The binder covers a patch of strands and loops on PCu(A)C, a copper chaperone from a gammaproteobacterium. Methionines and histidines lie there among small polar residues and a few charges.

The target sequence, possibly one domain of the protein: MKSFLLSLLLCSWSLLACADPAIQVENAWVREAPPGAQMMAAYMTLKNTGSSDVTLENITSPTFRMVMLHKSVIVDGVARMSHQDSLPIPAGTSVALEPGSYHLMMPAPEQRLHSGDLVEFNLQFADGGTVRVQAIVRKKP

The starting binder, a nanobody: QVQLVESGGGLVQAEGSLRLSCLVSGDILDYMVLGWYRQAPGKQREFVARIEFFGFIEYADSVRGRFTISKDNSKKTLYLQMGSLQPEDTAVYYCRLRNRGIYWGQGTQVTVSS

Predicted structure:
């Protein structure tokens, strides 16, 4: 009786503490950089399967000293980058971080990454929710 | 812990100039993004200028050509040189530092009279 009730409470608390089920991350990868590159890029698709709008506010990784959200735009035939403080993801929509659009930028780590290596990203949302993402290093999509 | 202290705000007439400073103290990582934001009464806080690592600089369109962001690493100080000030530039100006975390200063008031 008492042990069963404690197990039910722990299960209930664990369900409430699970990663936000409203955000699904798909096709996460890091582009392998050539030798000597100072910056690396990462890509993924963020899918809001929930009924509420969410906003991505910060991204961290134990692999990288900093992770930045940038948007590529073309101005007068020249590609430019614009830092994004946050990324809104409306309910029921997807936002693709892909080459030529939104993407993550990170300073290259001191120890070089190679195709097949795994990288963790931690996504932090305005509502306090977090999502852990595993990305693979590869040369192309 | 990182602390940011803004200074240099005040009252200035239109077309005037001000230089804001932001002293950065505490446990600072190798890579950081430093920026200025502002908030006018009844409006949301908006981006003004930022310096990314490797020196990349970005300005809001409303201030491009009038404001200059810079830093002095030896003094741990971020600057905003504001020229050709207009009444629309009236706001509380905030310094922001981003590394793994996000840190804000307390703000400094800039008031531009016509």
């Amino acid at each position: 009786m008492k042990s069963f009730l404690l197990s039910l409470l722990l299960c209930s608390w664990s369900l409430l503490a699970c990663a936000d089920p409203a955000i699904q991350v798909e096709n996460a990868w890091v582009r392998e950089a050539p030798p000597g590159a100072q910056m690396m890029a990462a890509y993924m698709t963020l899918k809001n399967t929930g009924s509420s709008d969410v906003t991505l506010e910060n991204i961290t990784s134990p692999t990288f000293r900093m992770v930045m959200l940038h948007k590529s735009v073309i101005v007068d035939g020249v590609a430019r980058m614009s830092h994004q403080d946050s990324l809104p993801i409306p309910a029921g929509t997807s936002v693709a971080l892909e080459p030529g659009s939104y993407h993550l930028m990170m300073p290259a780590p001191e120890q070089r990454l190679h195709s097949g290596d795994l990288v963790e990203f931690n996504l932090q949302f305005a509502d306090g929710g977090t999502v852990r993402v595993q990305a693979i290093v590869r040369k192309k999509p | 812990q990182v602390q940011l202290v803004e200074s240099g705000g005040g009252l200035v007439q239109a077309e005037g100039s001000l230089r804001l400073s932001c002293l950065v103290s505490g446990d600072i990582l190798d890579y950081m993004v430093l920026g200025w934001y502002r908030q006018a009464p009844g409006k949301q806080r908006e981006f003004v200028a930022r310096i990314e690592f490797f020196g990349f600089i970005e300005y809001a369109d409303s201030v491009r050509g009038r404001f200059t962001i810079s830093k002095d690493n030896s003094k741990k100080t971020l600057y905003l040189q504001m020229g050709s000030l207009q009444p629309e530039d009236t706001a509380v100006y905030y310094c922001r530092l981003r590394n793994r975390g996000i840190y804000w200063g307390q703000g400094t008031q800039v008031t531009v009279s016509s």

Residues are numbered sequentially along each chain, without an antibody numbering scheme. All structures and outcomes here are a model's predictions, unverified by experiment. Each round makes one or more swaps in the reference, the best design so far.

## Round 1: F53Q

How is F53Q expected to bind relative to the reference? Far worse. In CDR2, F53 rests against the target's M39, M66, M68 and P107, and with glutamine the model finds no reliable binding pose. A polar amide is probably a poor substitute for a ring on this greasy patch.

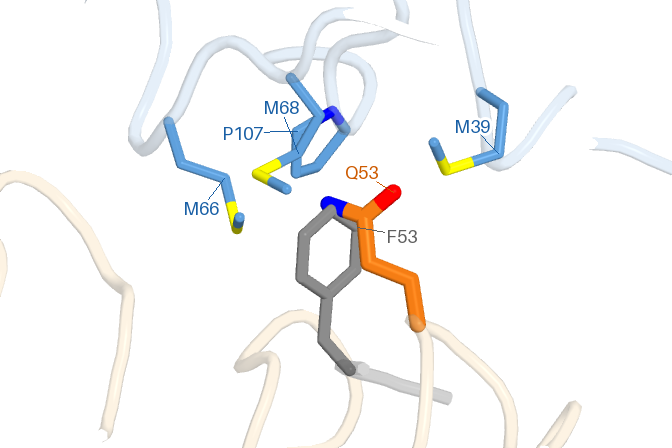
F53Q beside target M39, M66, M68 and P107, with the old side chain gray, the new one orange and target residues blue. The close-ups each come from a single predicted structure, whose polar contacts are dashed; a bond that most other predictions lack is treated as absent in the text.

## Round 2: F56N

Does F56N improve the fit to the target? Yes, predicted binding improves. This CDR2 phenylalanine only grazes the target's M81, whereas asparagine hydrogen-bonds to its backbone, apparently a better use of the position. F56N joins the reference.

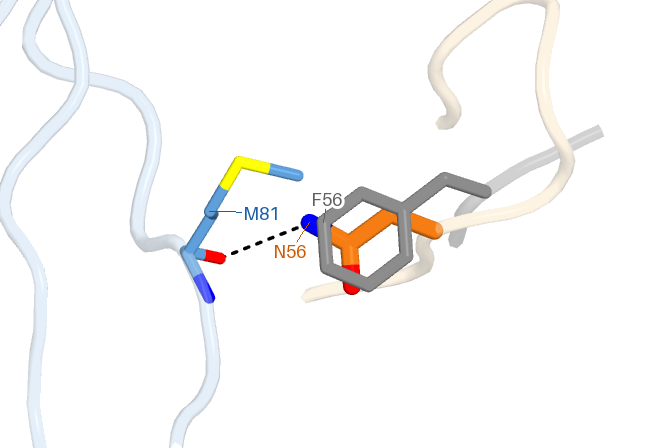
F56N beside target M81.

## Round 3: F53Y

Is F53Y a stronger or weaker binder than the reference? Weaker, the model predicts. Tyrosine keeps the target's M39, M68 and P107 but loses M66, and the binder's F54 shifts from M68 and H70 to M39. Even an added hydroxyl seems to unsettle this nonpolar cluster.

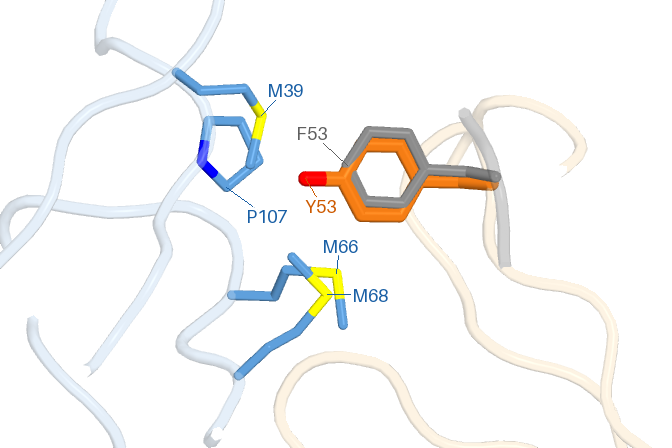
F53Y beside target M39, M66, M68 and P107.

## Round 4: N99S

Does N99S hurt or help? Neither, as modelled. Both side chains at this CDR3 position merely brush the target's M66. The binder's R98 trades a backbone hydrogen bond to V67 for others to E57 and D85 and packs on M66, with no evident net benefit. N99 stays.

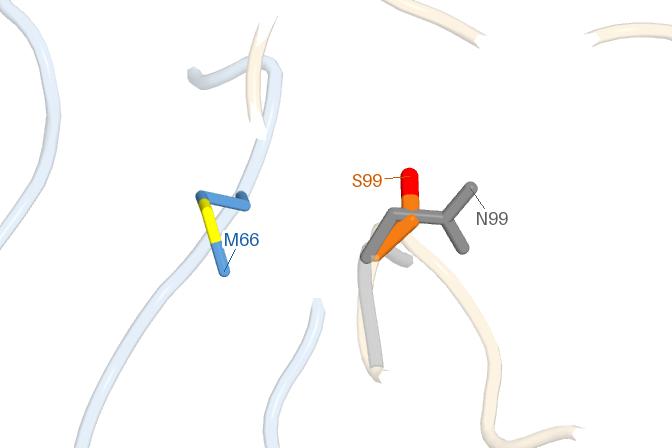
N99S beside target M66.

## Round 5: R98K

If only improvements are worth making, does R98K qualify? It does; predicted binding goes up. Lysine preserves this CDR3 arginine's hydrogen bonds to the target's N58 and the V67 backbone, and also packs against M66. Its slimmer tip may let it do both at once. R98K is carried forward.

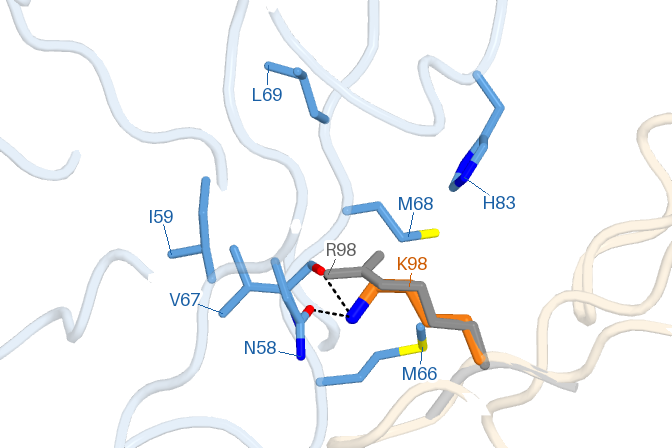
R98K among target residues including N58, M66 and V67.

## Round 6: I28V

Would I28V be a stronger or weaker candidate? Neither; it seems equivalent in the model. This CDR1 position makes no lasting contact with the target as either residue, so losing one carbon probably matters little. I28 stays.

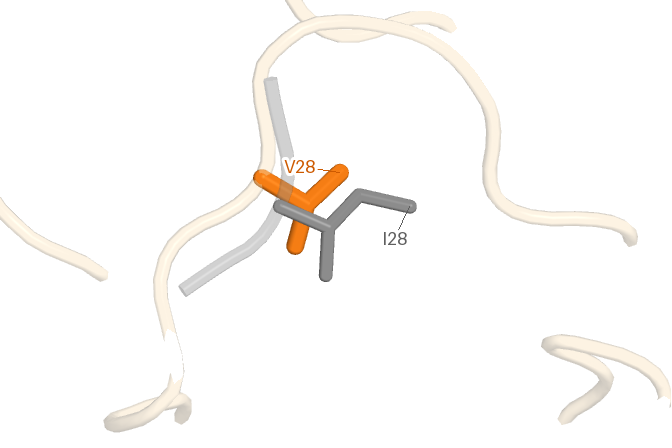
I28V, with no target residue near enough to show.

## Round 7: R96G+N99L+G101P

What binding should we expect from R96G+N99L+G101P? Much poorer than the reference's, with no convincing pose. Glycine cannot make R96's salt bridge to the target's D85. N99 and G101 only skim M66 and N58, though proline could distort CDR3. Any of the three swaps may contribute.

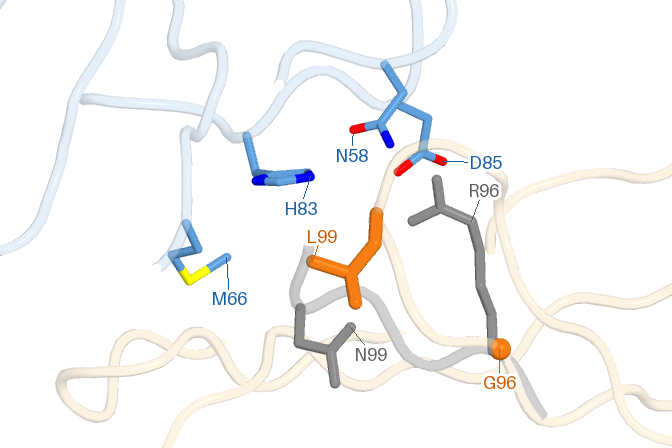
R96G and N99L laid onto the reference pose, near target N58, M66, H83 and D85.

## Round 8: Y31I+M32F+V33I

Does Y31I+M32F+V33I make CDR1 more complementary to the target? No, predicted binding worsens sharply. Y31 packs on the target's R65, M66 and P107; I31 lets go, and F32, formerly a marginal methionine, takes over. Position 33 shifts from M68 and H83 to M66 and M68.

The binder's Y37 and R50 also lose their hold on D85, although K98 gains a salt bridge to it. The interface seems to rearrange unfavorably, and no single swap can be blamed.

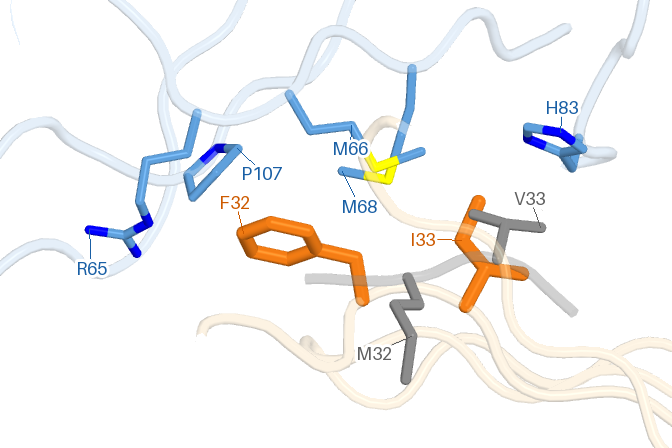
M32F and V33I beside target R65, M66, M68, H83 and P107.

## Round 9: N99S

With K98 in place, is N99S stronger or weaker than the reference? About on par, by prediction. Serine, like asparagine, hardly reaches the target's M66, and a new contact between the binder's V33 and M66 makes no clear difference. The reference is unchanged.

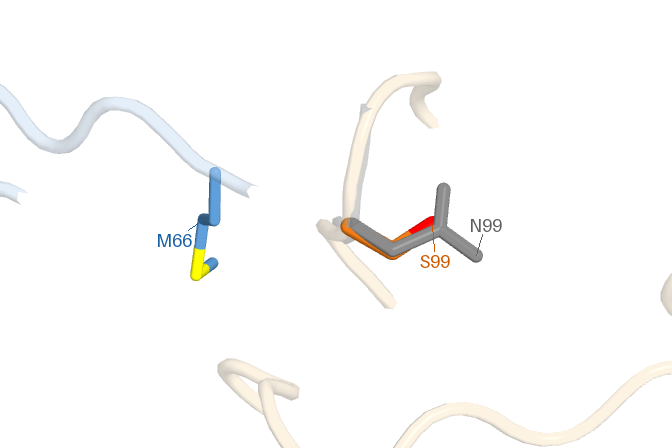
N99S beside target M66.

## Round 10: E52F

Does E52F help or hurt? It is predicted to hurt badly. In CDR2, E52 hydrogen-bonds to the target's H70 and H83. Phenylalanine packs on both and on M68 but cannot make those bonds, and the binder's E58 loses its bond to S82. The histidines appear to need a polar partner here.

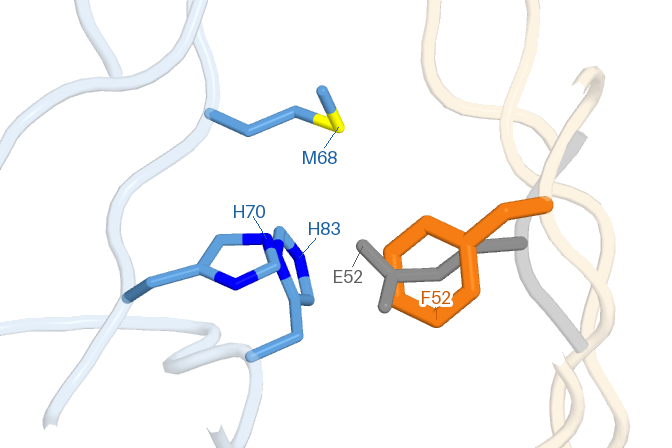
E52F beside target M68, H70 and H83.

## Round 11: N56S

Would N56S earn a place on a list of improvements? It would not; predicted binding goes down. N56 only grazes the target's M81 in the current model, but serine loses steady contact altogether, and the binder's F54 leaves M68 and H70 for M39. With phenylalanine also inferior, asparagine may offer a useful mix of reach and polarity.

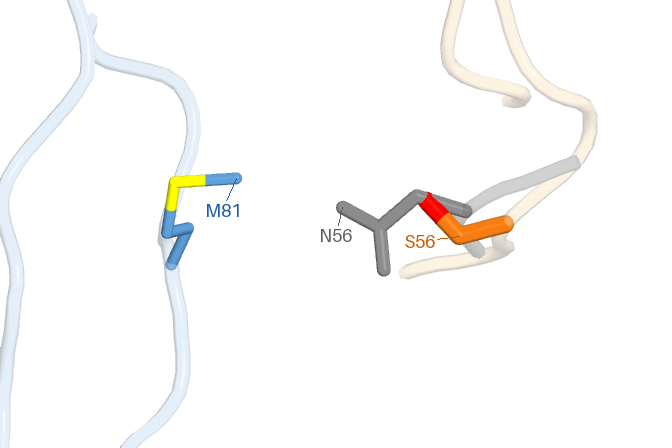
N56S beside target M81.

## Round 12: R50N

Would R50N make a stronger or weaker candidate? Far weaker, the model suggests. At the start of CDR2, R50 lies against the target's H83 and forms a salt bridge with D85. Short, neutral asparagine loses the bridge and scarcely reaches H83, which the binder's E52 also releases. Both length and charge probably count.

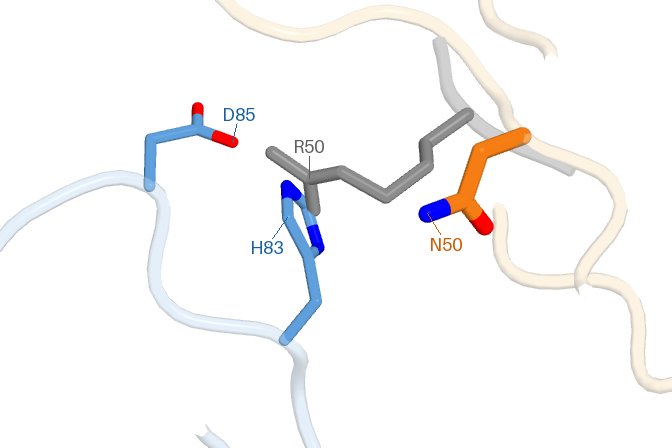
R50N beside target H83 and D85.

## Round 13: E58S

How should E58S compare with the reference? Binding is likely impaired. In CDR2, E58 hydrogen-bonds to the target's S82 and the H83 backbone, while serine, apparently too short, just brushes S82. The binder's E52 also loses its bond to H83, and F54 again slips toward M39.

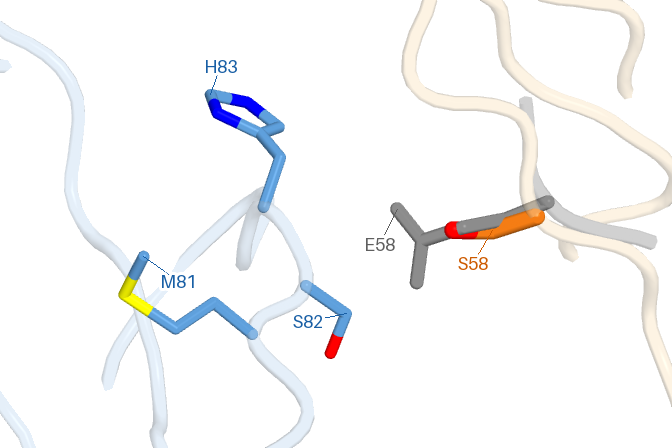
E58S beside target M81, S82 and H83.

## Round 14: V33T

Does V33T improve the interface? No, modelled binding worsens. In CDR1, V33 packs on the target's M68 and H83. Threonine only skims M66 and M68, and the binder's Y31 loses M66. Since threonine has nearly valine's shape, its polarity is the likely cause.

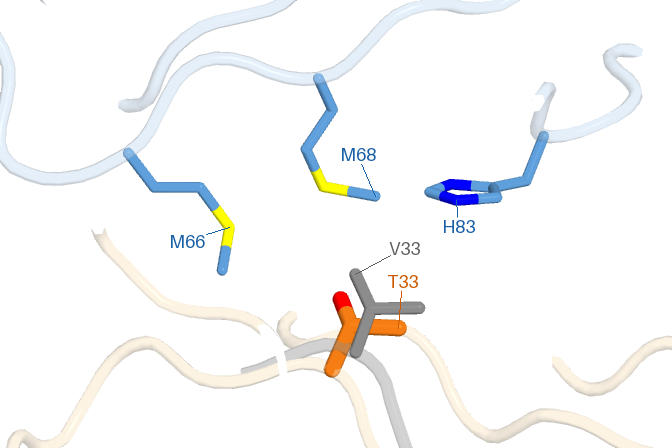
V33T beside target M66, M68 and H83.

## Round 15: Y31V+E52R+R100Y

Is Y31V+E52R+R100Y a stronger or weaker binder? Much weaker by prediction, with no dependable pose. The swaps remove Y31's ring from the target's R65, M66 and P107, reverse the charge facing H70 and H83, and replace the CDR3 arginine that hydrogen-bonds to the S61 and F64 backbones. Each is a plausible cost, but they cannot be separated.

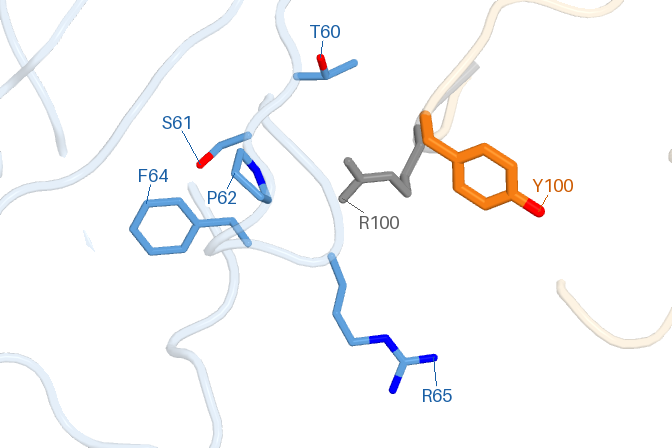
R100Y laid onto the reference pose, near target T60, S61, P62, F64 and R65.

## Round 16: L29D+D30E+N99S

Does L29D+D30E+N99S hurt or help? It helps, according to the model. Neither L29 nor D30 in CDR1 holds the target, but D29 packs on R65 and forms a salt bridge with it, while E30 grazes it. Position 99 still only brushes M66, and the binder's V33 gains a contact there.

N99S alone changes little, so the new charge pair is the likeliest explanation, though L29D is never tested alone. All three swaps enter the reference.

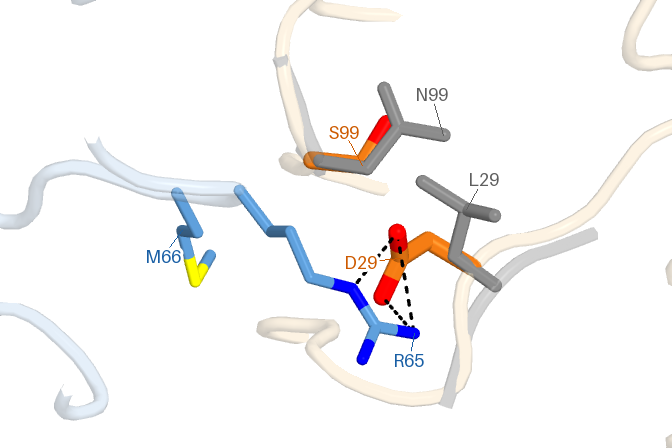
L29D and N99S beside target R65 and M66.

## Round 17: Y31G+V33R+I102V

On a budget that covers only gains, does Y31G+V33R+I102V qualify? It does not; predicted binding falls steeply and no credible pose emerges. Glycine removes the ring covering the target's R65, M66 and P107, arginine brings bulk and charge to M66, M68 and H83, and valine shortens the CDR3 residue resting on N58. Their separate effects are unknown.

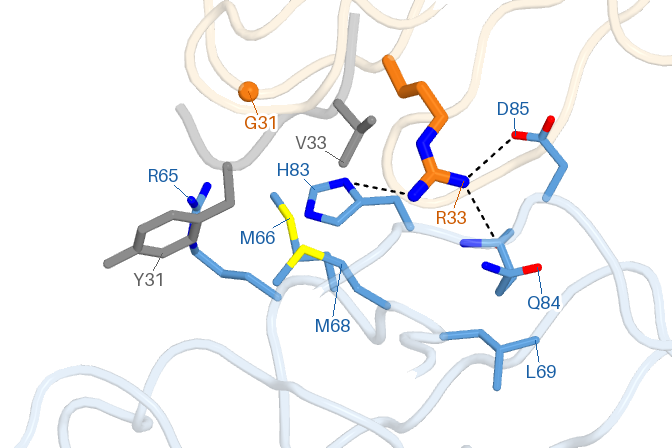
Y31G and V33R near target residues including R65, M66, M68 and H83.

## What the target wants

The best design is the one from round 16, carrying L29D+D30E+F56N+R98K+N99S. It is predicted to bind far better than the start, and the model is confident in its interface.

Its sequence: QVQLVESGGGLVQAEGSLRLSCLVSGDIDEYMVLGWYRQAPGKQREFVARIEFFGNIEYADSVRGRFTISKDNSKKTLYLQMGSLQPEDTAVYYCRLKSRGIYWGQGTQVTVSS

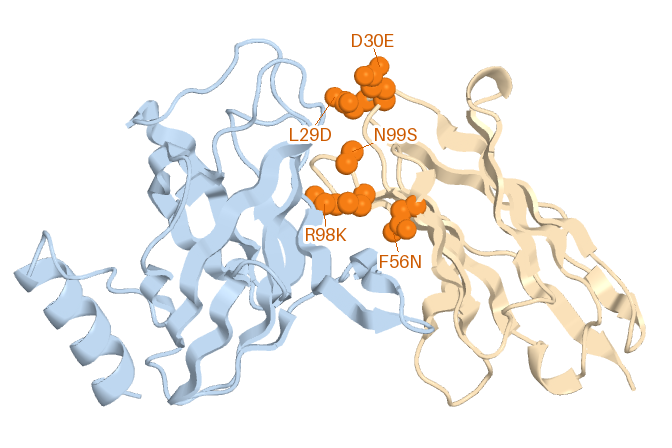
The final complex, with the target pale blue, the binder pale orange and side chains that differ from the start as orange spheres.

The predictions favor nonpolar cover for the target's M39, M66, M68 and P107. On the binder, that means phenylalanine at 53 and valine at 33, flanked by the rings of Y31 and F54. Every design lacking Y31 fares much worse, though always with other swaps present.

Around that patch, they favor polar side chains with enough reach. The binder's E52 bonds to H70 and H83, E58 to S82 and the H83 backbone, and N56 to the M81 backbone. R50, R96 and the framework's Y37 meet the target's D85. K98 links N58, M66 and V67, R100 holds the S61 and F64 backbones, and an acid at 29 probably helps by pairing with R65.

The modelled outcomes argue against adding polarity at binder positions 33 or 53, putting a nonpolar ring at 52, or shortening 50, 56 or 58. Conservative swaps at 28 and 99, which have little or no contact with the target, make little predicted difference.